The target is a bacterial HIT domain-containing protein.

Target sequence: MDESQRLAGFRAKFRVDELLVAKTPAWSWSVRPAQATLGCGVLSLNRHAAQFSEVTAAEMADLSGLLGKLERAVQSAFGYDRINYLMLMMVDHQVHFHVIPRYAASRQFAGLEWVDPGWPAFPALTEQQHDRRTDVLALIHQELQAACTD

Starting nanobody, numbered sequentially rather than by an antibody scheme: QVQLQESGGGLVQAGGSLRLSCAASGRTKSLEYMGWFRQAPGKEREFVATIELSDGTTYYTDSVKGRFTISRDNAKNTVYLQMNSLKPDDTAVYYCAAVYKLLGPVSSTSSYAYWGQGTQVTVSS

Predicted structure:
């Protein structure tokens, strides 16, 4: 399987283009399909790379600006207490972070209660809250997009 | 984030009137729709009325047409529900709801991202 196919497979699996919130020349920030906590996202490199050490200095500098935008938007949208970045790549061998906002107390959004079941311990990354509400990702996506334009 | 605060609920005799208010605070300037849903004991939350904040277009469920009027005051980030000719069947908790962009049916609870805590309306016979 070539690099182009691996990158395309990753982007399809995580619905990166459909759930895109913001993009730079090197990185994409998208809503994570499985919402372990409210506002979970994915930060992924726009070119294929299987190891973090392959990311260039220029690409890391590019990420710095996106992180500022991401943190302001997620804070404005959902009011997290902490934010976690996890680069695991155990299954998906494409440079990406799971972005996990953390909450000491529950939040209300889309008429639903959102909790952080792992607080204050490690994030419960395998959880999927409210996955039967297929419209919820669209509302989260819309909220983060609005927070970026403020 | 948007916070919604309802007020104006209470006890009223059949045939009477009440006016509900919902004040929005927080990041309100991008809100496009605000409306009202209600929930009677043991029933699902049902659509009452919604208004499009930019142009004032209104939508009502059939059972309230001619009796209820939704209106807006964009300067105060507030919507109102004027409820006239109230019936015992109108008894419910009334919830304010809001969304930046309506991506589904106006009558569906799943179309709205923000909700208030509700205000009780009780219509006695």
């Amino acid at each position: 399987m070539d690099e182009s196919q691996r990158l395309a497979g990753f982007r399809a699996k995580f619905r990166v283009d459909e759930l895109l919130v913001a993009k730079t020349p090197a990185w994409s920030w998208s809503v994570r399909p499985a919402q372990a906590t409210l506002g979970c996202g994915v930060l992924s490199l726009n070119r294929h790379a299987a190891q973090f050490s392959e990311v260039t200095a220029a690409e890391m500098a590019d990420l710095s600006g996106l992180l500022g935008k991401l943190e302001r938007a997620v804070q404005s949208a959902f009011g997290y207490d902490r934010i976690n970045y996890l680069m695991l790549m155990m299954v998906d061998h494409q440079v990406h972070f799971h972005v996990i906002p953390r909450y000491a107390a529950s939040r209300q959004f889309a008429g639903l209660e959102w909790v952080d079941p792992g607080w204050p311990a490690f994030p419960a990354l395998t959880e999927q809250q409210h996955d039967r509400r297929t419209d919820v990702l669209a509302l989260i996506h819309q909220e983060l997009q609005a927070a970026c334009t403020d | 984030q948007v916070q919604l605060q309802e007020s104006g609920g209470g006890l009223v005799q059949a045939g009477g009137s009440l006016r509900l208010s919902c004040a929005a605070s927080g990041r309100t300037k991008s809100l496009e729709y605000m409306g009202w849903f209600r929930q009677a004991p043991g029933k699902e939350r049902e659509f009452v009325a919604t208004i499009e904040l930019s142009d004032g277009t209104t939508y009502y469920t059939d059972s309230v047409k001619g009796r209820f009027t939704i209106s807006r005051d964009n300067a105060k980030n507030t919507v109102y529900l004027q409820m006239n000719s109230l019936k015992p069947d109108d008894t419910a908790v009334y919830y304010c709801a809001a969304v930046y962009k309506l991506l589904g049916p106006v009558s569906s609870t799943s179309s709205y991202a923000y909700w208030g805590q509700g205000t009780q309306v009780t219509v006695s016979s």

All structures and binding outcomes here were predicted by computation, not measured.

The first mutant carried lysine in place of the binder's Arg27, glutamate in place of Val99 and asparagine in place of Tyr114. Its predicted binding strength shrank relative to the starting design, which remained the reference, or best design so far. In CDR1, Arg27 had formed salt bridges with the target's Glu143 and Asp150 and a hydrogen bond with its Ser76. In CDR3, Tyr114 had rested against the target's Phe109 and hydrogen-bonded to Glu143, while Val99 only grazed the surface. The mutant could not be placed reliably, and no single substitution could be blamed.

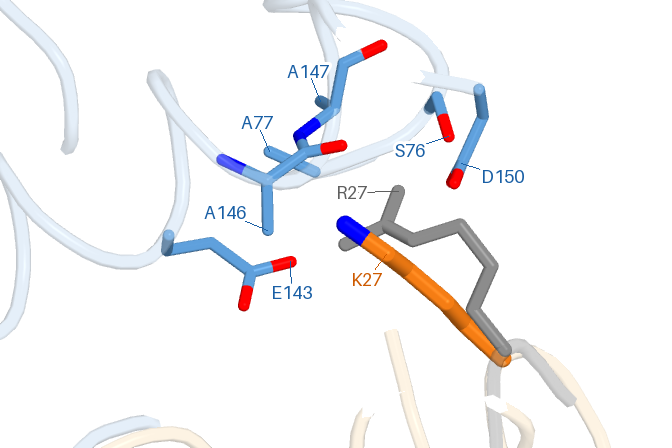
Lysine in place of Arg27, overlaid on the reference pose near the target's Ser76, Glu143 and Asp150, with the old side chain gray, the new one orange and target residues blue. Dashes in these pictures mark polar contacts in a single prediction; only those that persist from model to model count as bonds in the text.

The next mutant had phenylalanine in place of Arg27, histidine in place of Lys101 and isoleucine in place of Ser111. It was expected to bind less avidly than the reference, and its pose was uncertain. Phenylalanine cannot form salt bridges, a plausible handicap beside the target's acidic residues. However, Lys101 had made a backbone hydrogen bond to the target's Gln142 and Ser111 had brushed its Leu139, so those CDR3 changes may also have mattered.

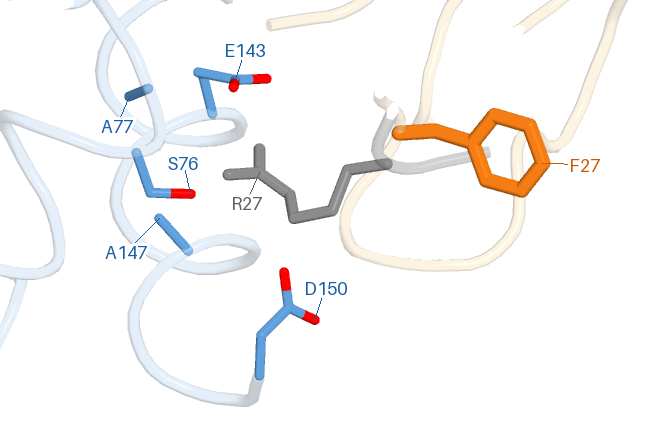
Phenylalanine in place of Arg27, overlaid on the reference pose near the target's Ser76, Glu143 and Asp150.

Introduced alone, asparagine in place of Tyr112 produced a predicted loss in binding, with no dependable pose. This CDR3 tyrosine had only skimmed the target's Ala110 and Leu139, so its contacts did not explain the loss. Its ring may instead have helped hold the loop in shape.

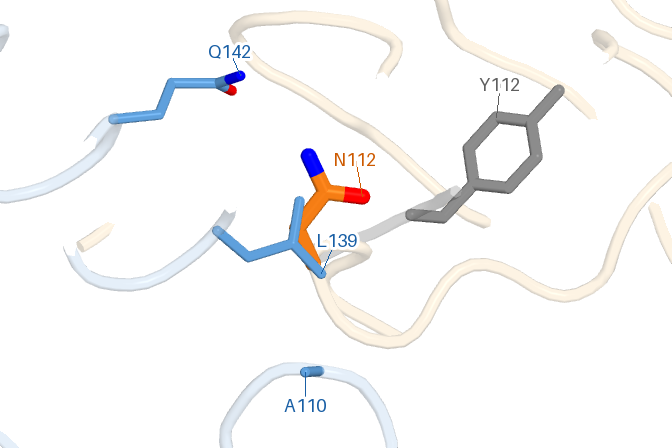
Asparagine in place of Tyr112, overlaid on the reference pose near the target's Ala110, Leu139 and Gln142.

With glutamine in place of Arg27, asparagine in place of Leu103 and phenylalanine in place of Tyr114, modelled binding suffered, and the pose was again unresolved. Glutamine can hydrogen-bond but lacks arginine's charge, and phenylalanine lacks the hydroxyl that tyrosine could offer the target's Glu143. Leu103, in CDR3, had made only glancing contact with the target's Ala138 and Gln142. These effects could not be separated.

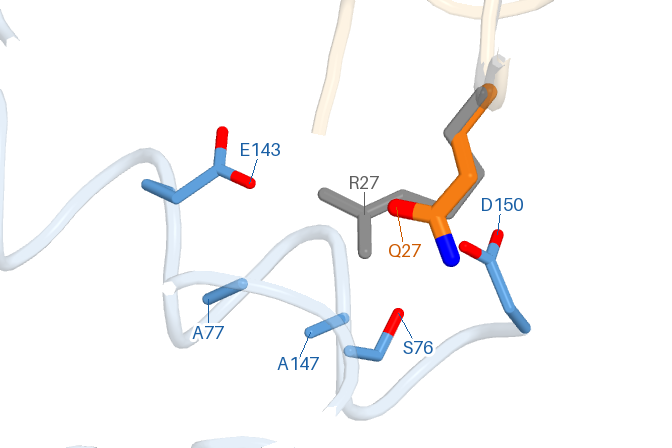
Glutamine in place of Arg27, overlaid on the reference pose near the target's Ser76, Glu143 and Asp150.

Predicted affinity with proline in place of Leu103 turned out far higher, and this mutant became the reference. Where leucine had hardly reached the target, proline sat against its Asp135 and helical Leu139. Proline offers a compact nonpolar ring and restricts the backbone, so it probably both fitted this surface and steadied CDR3.

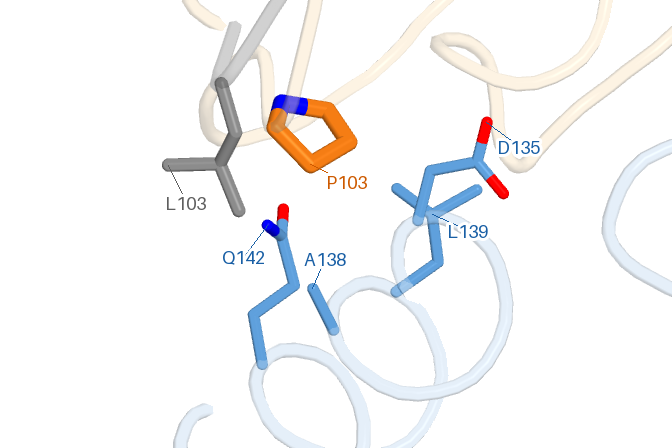
Proline in place of Leu103, with the target's Asp135, Ala138, Leu139 and Gln142.

For the mutant with serine in place of Tyr112, computed binding strength fell sharply. The nanobody adopted a different pose, in which Ser112 hydrogen-bonded to the target's Thr126 and Glu127, rather than lying near Ala110 and Leu139 as tyrosine had. New hydrogen bonds were thus no guarantee of a better design. As with asparagine, a small polar residue seemed unable to support the original arrangement.

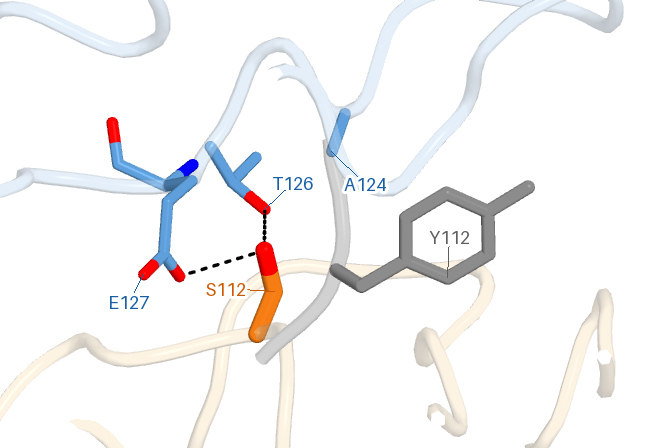
Serine in place of Tyr112 near the target's Ala124, Thr126 and Glu127, with the old binder overlaid on the new pose.

The binder with alanine in place of Ser108 and aspartate in place of Tyr112 was predicted to bind far less avidly than the reference, and no trustworthy pose emerged. Ser108, in CDR3, had made no lasting contact with the target. The earlier single substitutions made loss of the aromatic ring the likelier cause, although alanine was not tested alone.

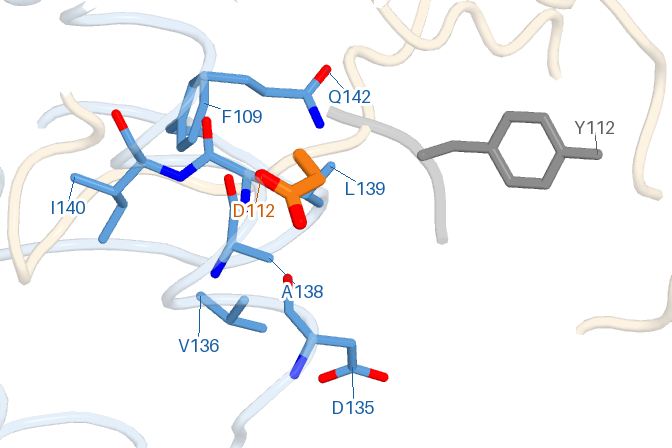
Aspartate in place of Tyr112, overlaid on the reference pose near the target's Phe109, Asp135, Leu139 and Gln142.

Together, arginine in place of Tyr100 and phenylalanine in place of Tyr114 produced a predicted gain in binding, and both were carried forward. Tyr100, in CDR3, had lain along the target's helix at Gln142, Glu143 and Ala146. Arginine kept the contact with Ala146 and added a backbone hydrogen bond to Gln142 and a salt bridge to Glu143. Phe114 still leaned on the target's Phe109 but gave up tyrosine's hydrogen bond to Glu143. Elsewhere, the binder's Gln1 lost hydrogen bonds to the target's Ala77 and Glu143, and Arg27 lost its packing against Ala146. The new charge pair may have outweighed these losses, but neither substitution was isolated.

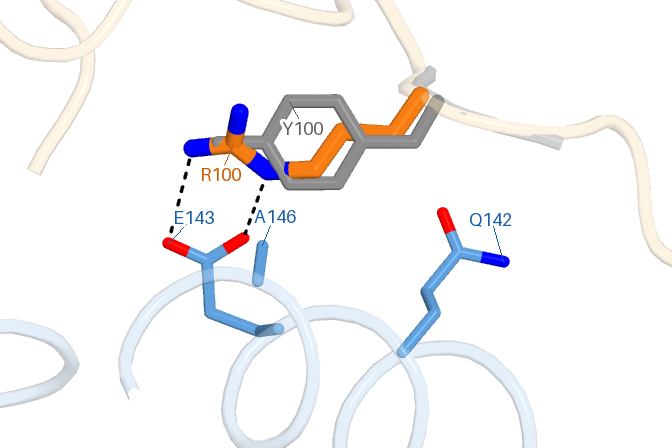
Arginine in place of Tyr100, with the target's Gln142, Glu143 and Ala146.

With arginine in place of Lys101, proline in place of Ser110 and methionine in place of Phe114, predicted binding suffered. Arg101 kept the backbone hydrogen bond to the target's Gln142, packed against that residue and hydrogen-bonded to Gln145, while Arg27 gained contact with Asp150. Pro110, like serine, only brushed the target. Met114, however, no longer lay against the target's Phe109. Losing that aromatic pairing was a plausible cause, though proline could also have strained the loop.

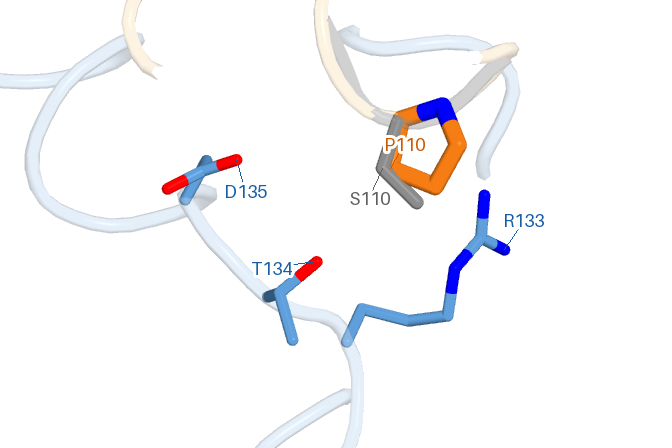
Proline in place of Ser110, with the target's Arg133, Thr134 and Asp135.

Computed affinity with glutamine in place of Ser30, lysine in place of Thr109 and aspartate in place of Ser110 turned out higher, and all three entered the reference. In CDR1, Ser30 had scarcely reached the target's Ala146, whereas the longer glutamine hydrogen-bonded to Thr149. In CDR3, Asp110 turned a marginal contact into packing and a salt bridge with Arg133, on a target loop. Lys109, like threonine, made no persistent contact. Either new polar interaction could have contributed.

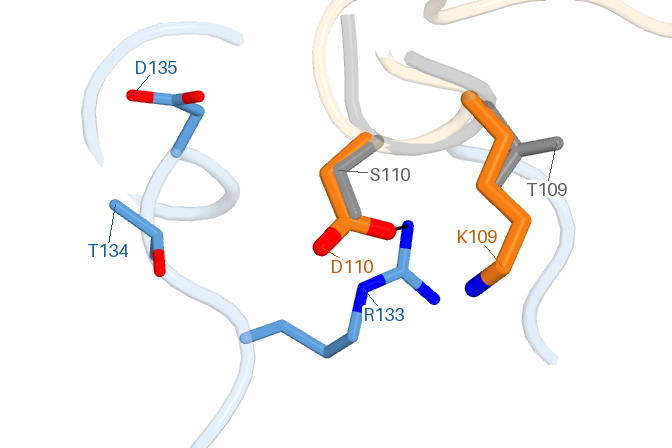
Aspartate in place of Ser110 and lysine in place of Thr109, with the target's Arg133, Thr134 and Asp135.

For the mutant with asparagine in place of Gly104, tyrosine in place of Asp110 and tryptophan in place of Tyr112, modelled binding strength shrank. Tyr110 still rested on the target's Arg133 but could not form the salt bridge. Asn104 lost glycine's faint contact with the target's Asp135, and neighboring Pro103 stopped packing there, suggesting a shift in the loop. Trp112 touched the target as lightly as tyrosine had. A new hydrogen bond from Gln30 to the backbone of the target's Ala146 apparently did not compensate.

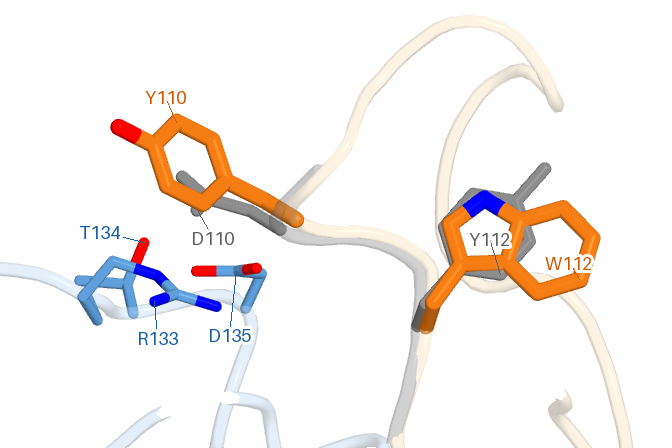
Tyrosine in place of Asp110 and tryptophan in place of Tyr112, with the target's Arg133, Thr134 and Asp135.

The binder with valine in place of Arg27 was expected to bind far less avidly than the reference. Arginine had hydrogen-bonded to the target's Ser76, packed against Ser76 and Ala147, and paired with Glu143 and Asp150. Short, uncharged valine merely grazed Ser76. Although Asp110 gained a backbone hydrogen bond to the target's Arg133, this single substitution pointed to Arg27 as an anchor.

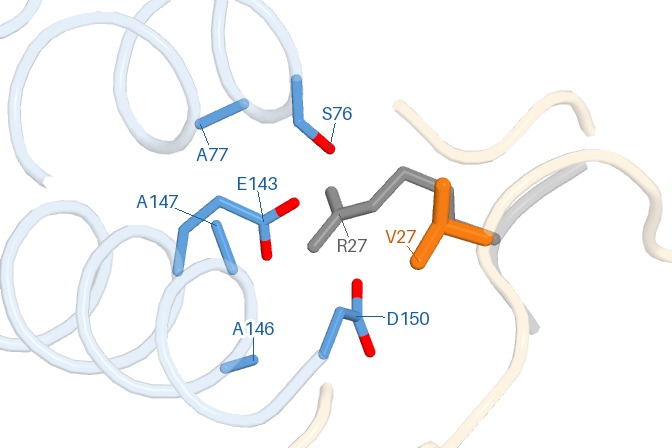
Valine in place of Arg27, with the target's Ser76, Glu143, Ala147 and Asp150.

Introducing phenylalanine in place of Asp110, aspartate in place of Tyr112 and leucine in place of Ala113 produced a large predicted loss in binding and left the pose undetermined. Ala113, in CDR3, had nestled against the target's Phe109 and Leu139, its backbone hydrogen-bonded to that of Ala110. Leucine may have been too bulky there, but the mutant also lacked the acidic partner for Arg133 and the ring at binder position 112.

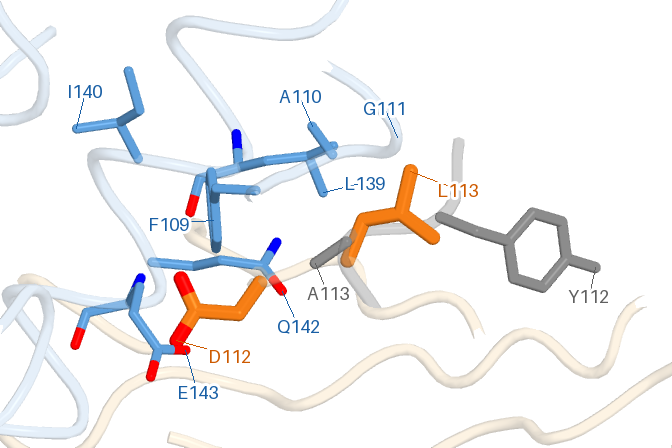
Leucine in place of Ala113 and aspartate in place of Tyr112, overlaid on the reference pose near the target's Phe109, Ala110 and Leu139.

With lysine in place of Asp110, tryptophan in place of Tyr112 and phenylalanine in place of Ala113, computed binding suffered greatly, and no convincing pose was found. Lysine would be expected to repel the target's Arg133, and phenylalanine could crowd the space that alanine had filled. Trp112 had allowed a pose in an earlier mutant, which made the other two substitutions the stronger suspects.

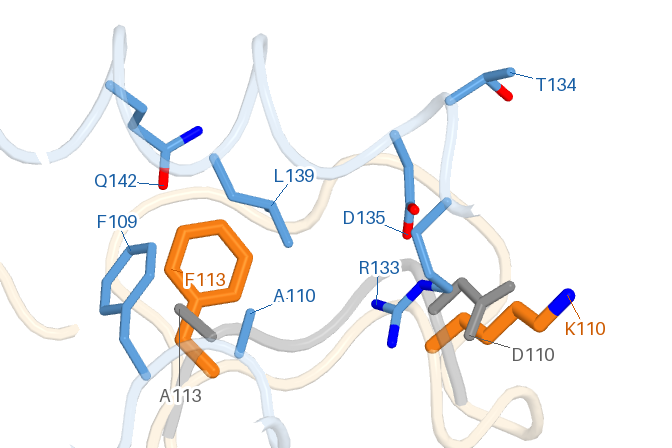
Phenylalanine in place of Ala113 and lysine in place of Asp110, with the target's Phe109, Arg133 and Leu139.

Predicted affinity with lysine alone in place of Arg27 turned out lower. Lysine kept the hydrogen bond to the target's Ser76 and the salt bridge to Asp150, but lost the bridge to Glu143 and the packing against Ser76 and Ala147. The binder's Gln1 regained a backbone hydrogen bond to Glu143. Positive charge seemed to do only part of the job, probably because arginine's broad guanidinium group can span partners that lysine's amine cannot.

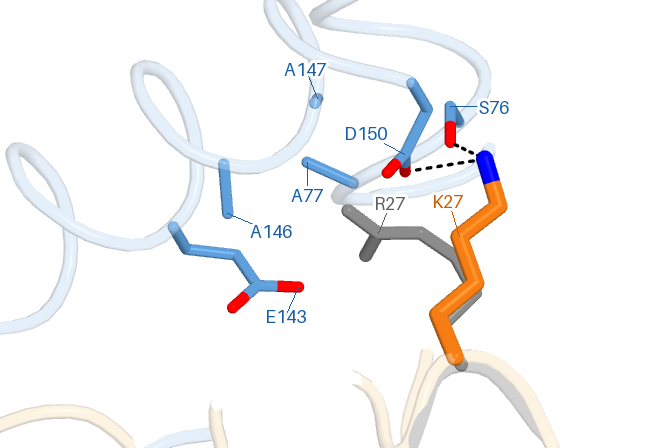
Lysine in place of Arg27, with the target's Ser76, Glu143, Ala147 and Asp150.

For the mutant with only arginine in place of Lys101, predicted binding strength stayed about the same, and the reference kept its lysine. Both residues made the backbone hydrogen bond to the target's Gln142, and arginine's added packing there brought no clear benefit. This suggested that the earlier loss with Arg101 had come from the accompanying Pro110 or Met114.

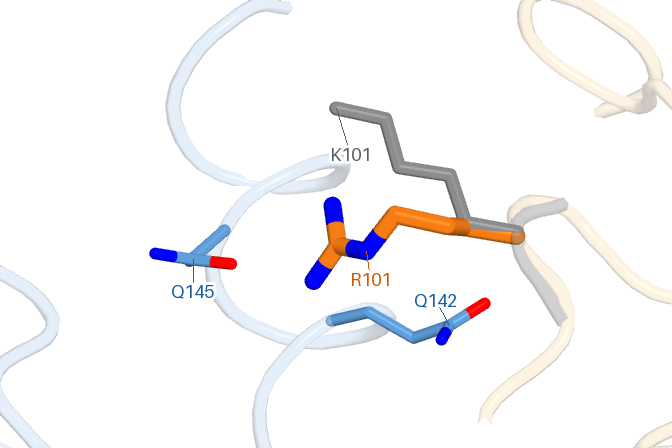
Arginine in place of Lys101, with the target's Gln142 and Gln145.

The best design overall carried Gln30, Arg100, Pro103, Lys109, Asp110 and Phe114. It was predicted to bind far better than the starting nanobody, with a confidently modelled interface.

Final sequence: QVQLQESGGGLVQAGGSLRLSCAASGRTKQLEYMGWFRQAPGKEREFVATIELSDGTTYYTDSVKGRFTISRDNAKNTVYLQMNSLKPDDTAVYYCAAVRKLPGPVSSKDSYAFWGQGTQVTVSS

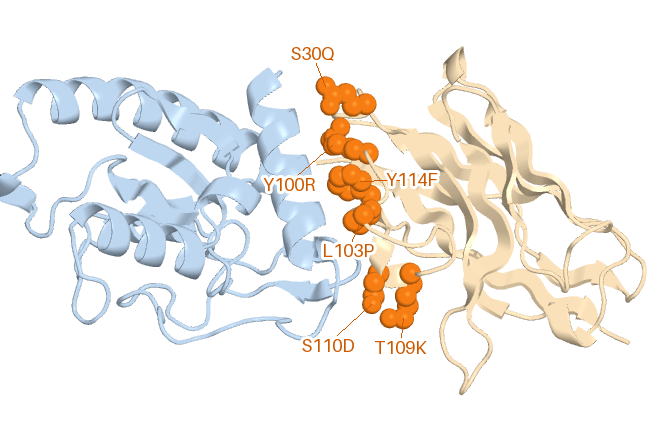
The whole final complex, with the target pale blue, the binder pale orange and side chains that differ from the start as orange spheres.

The predictions favored a binder that matched the target's charges. Arginine at binder position 27 served the target's Ser76, Glu143 and Asp150, and even lysine fell short there. Arg100 also paired with Glu143, Asp110 with Arg133, and Gln30 hydrogen-bonded to Thr149, although these three were only introduced in combinations. Position 101 held the target's Gln142 through a backbone hydrogen bond and accepted lysine or arginine.

For packing, the predictions favored proline at binder position 103 against the target's Asp135 and Leu139, a small alanine at 113 against Phe109 and Leu139, and an aromatic ring at 114 against Phe109, with framework Trp115 resting on the target's Gly111. They argued most clearly against replacing Arg27 or putting a small polar residue in place of Tyr112, despite that tyrosine's sparse contacts. On evidence from combined substitutions only, they also discouraged bulk at 113, loss of the acid at 110 and loss of the ring at 114.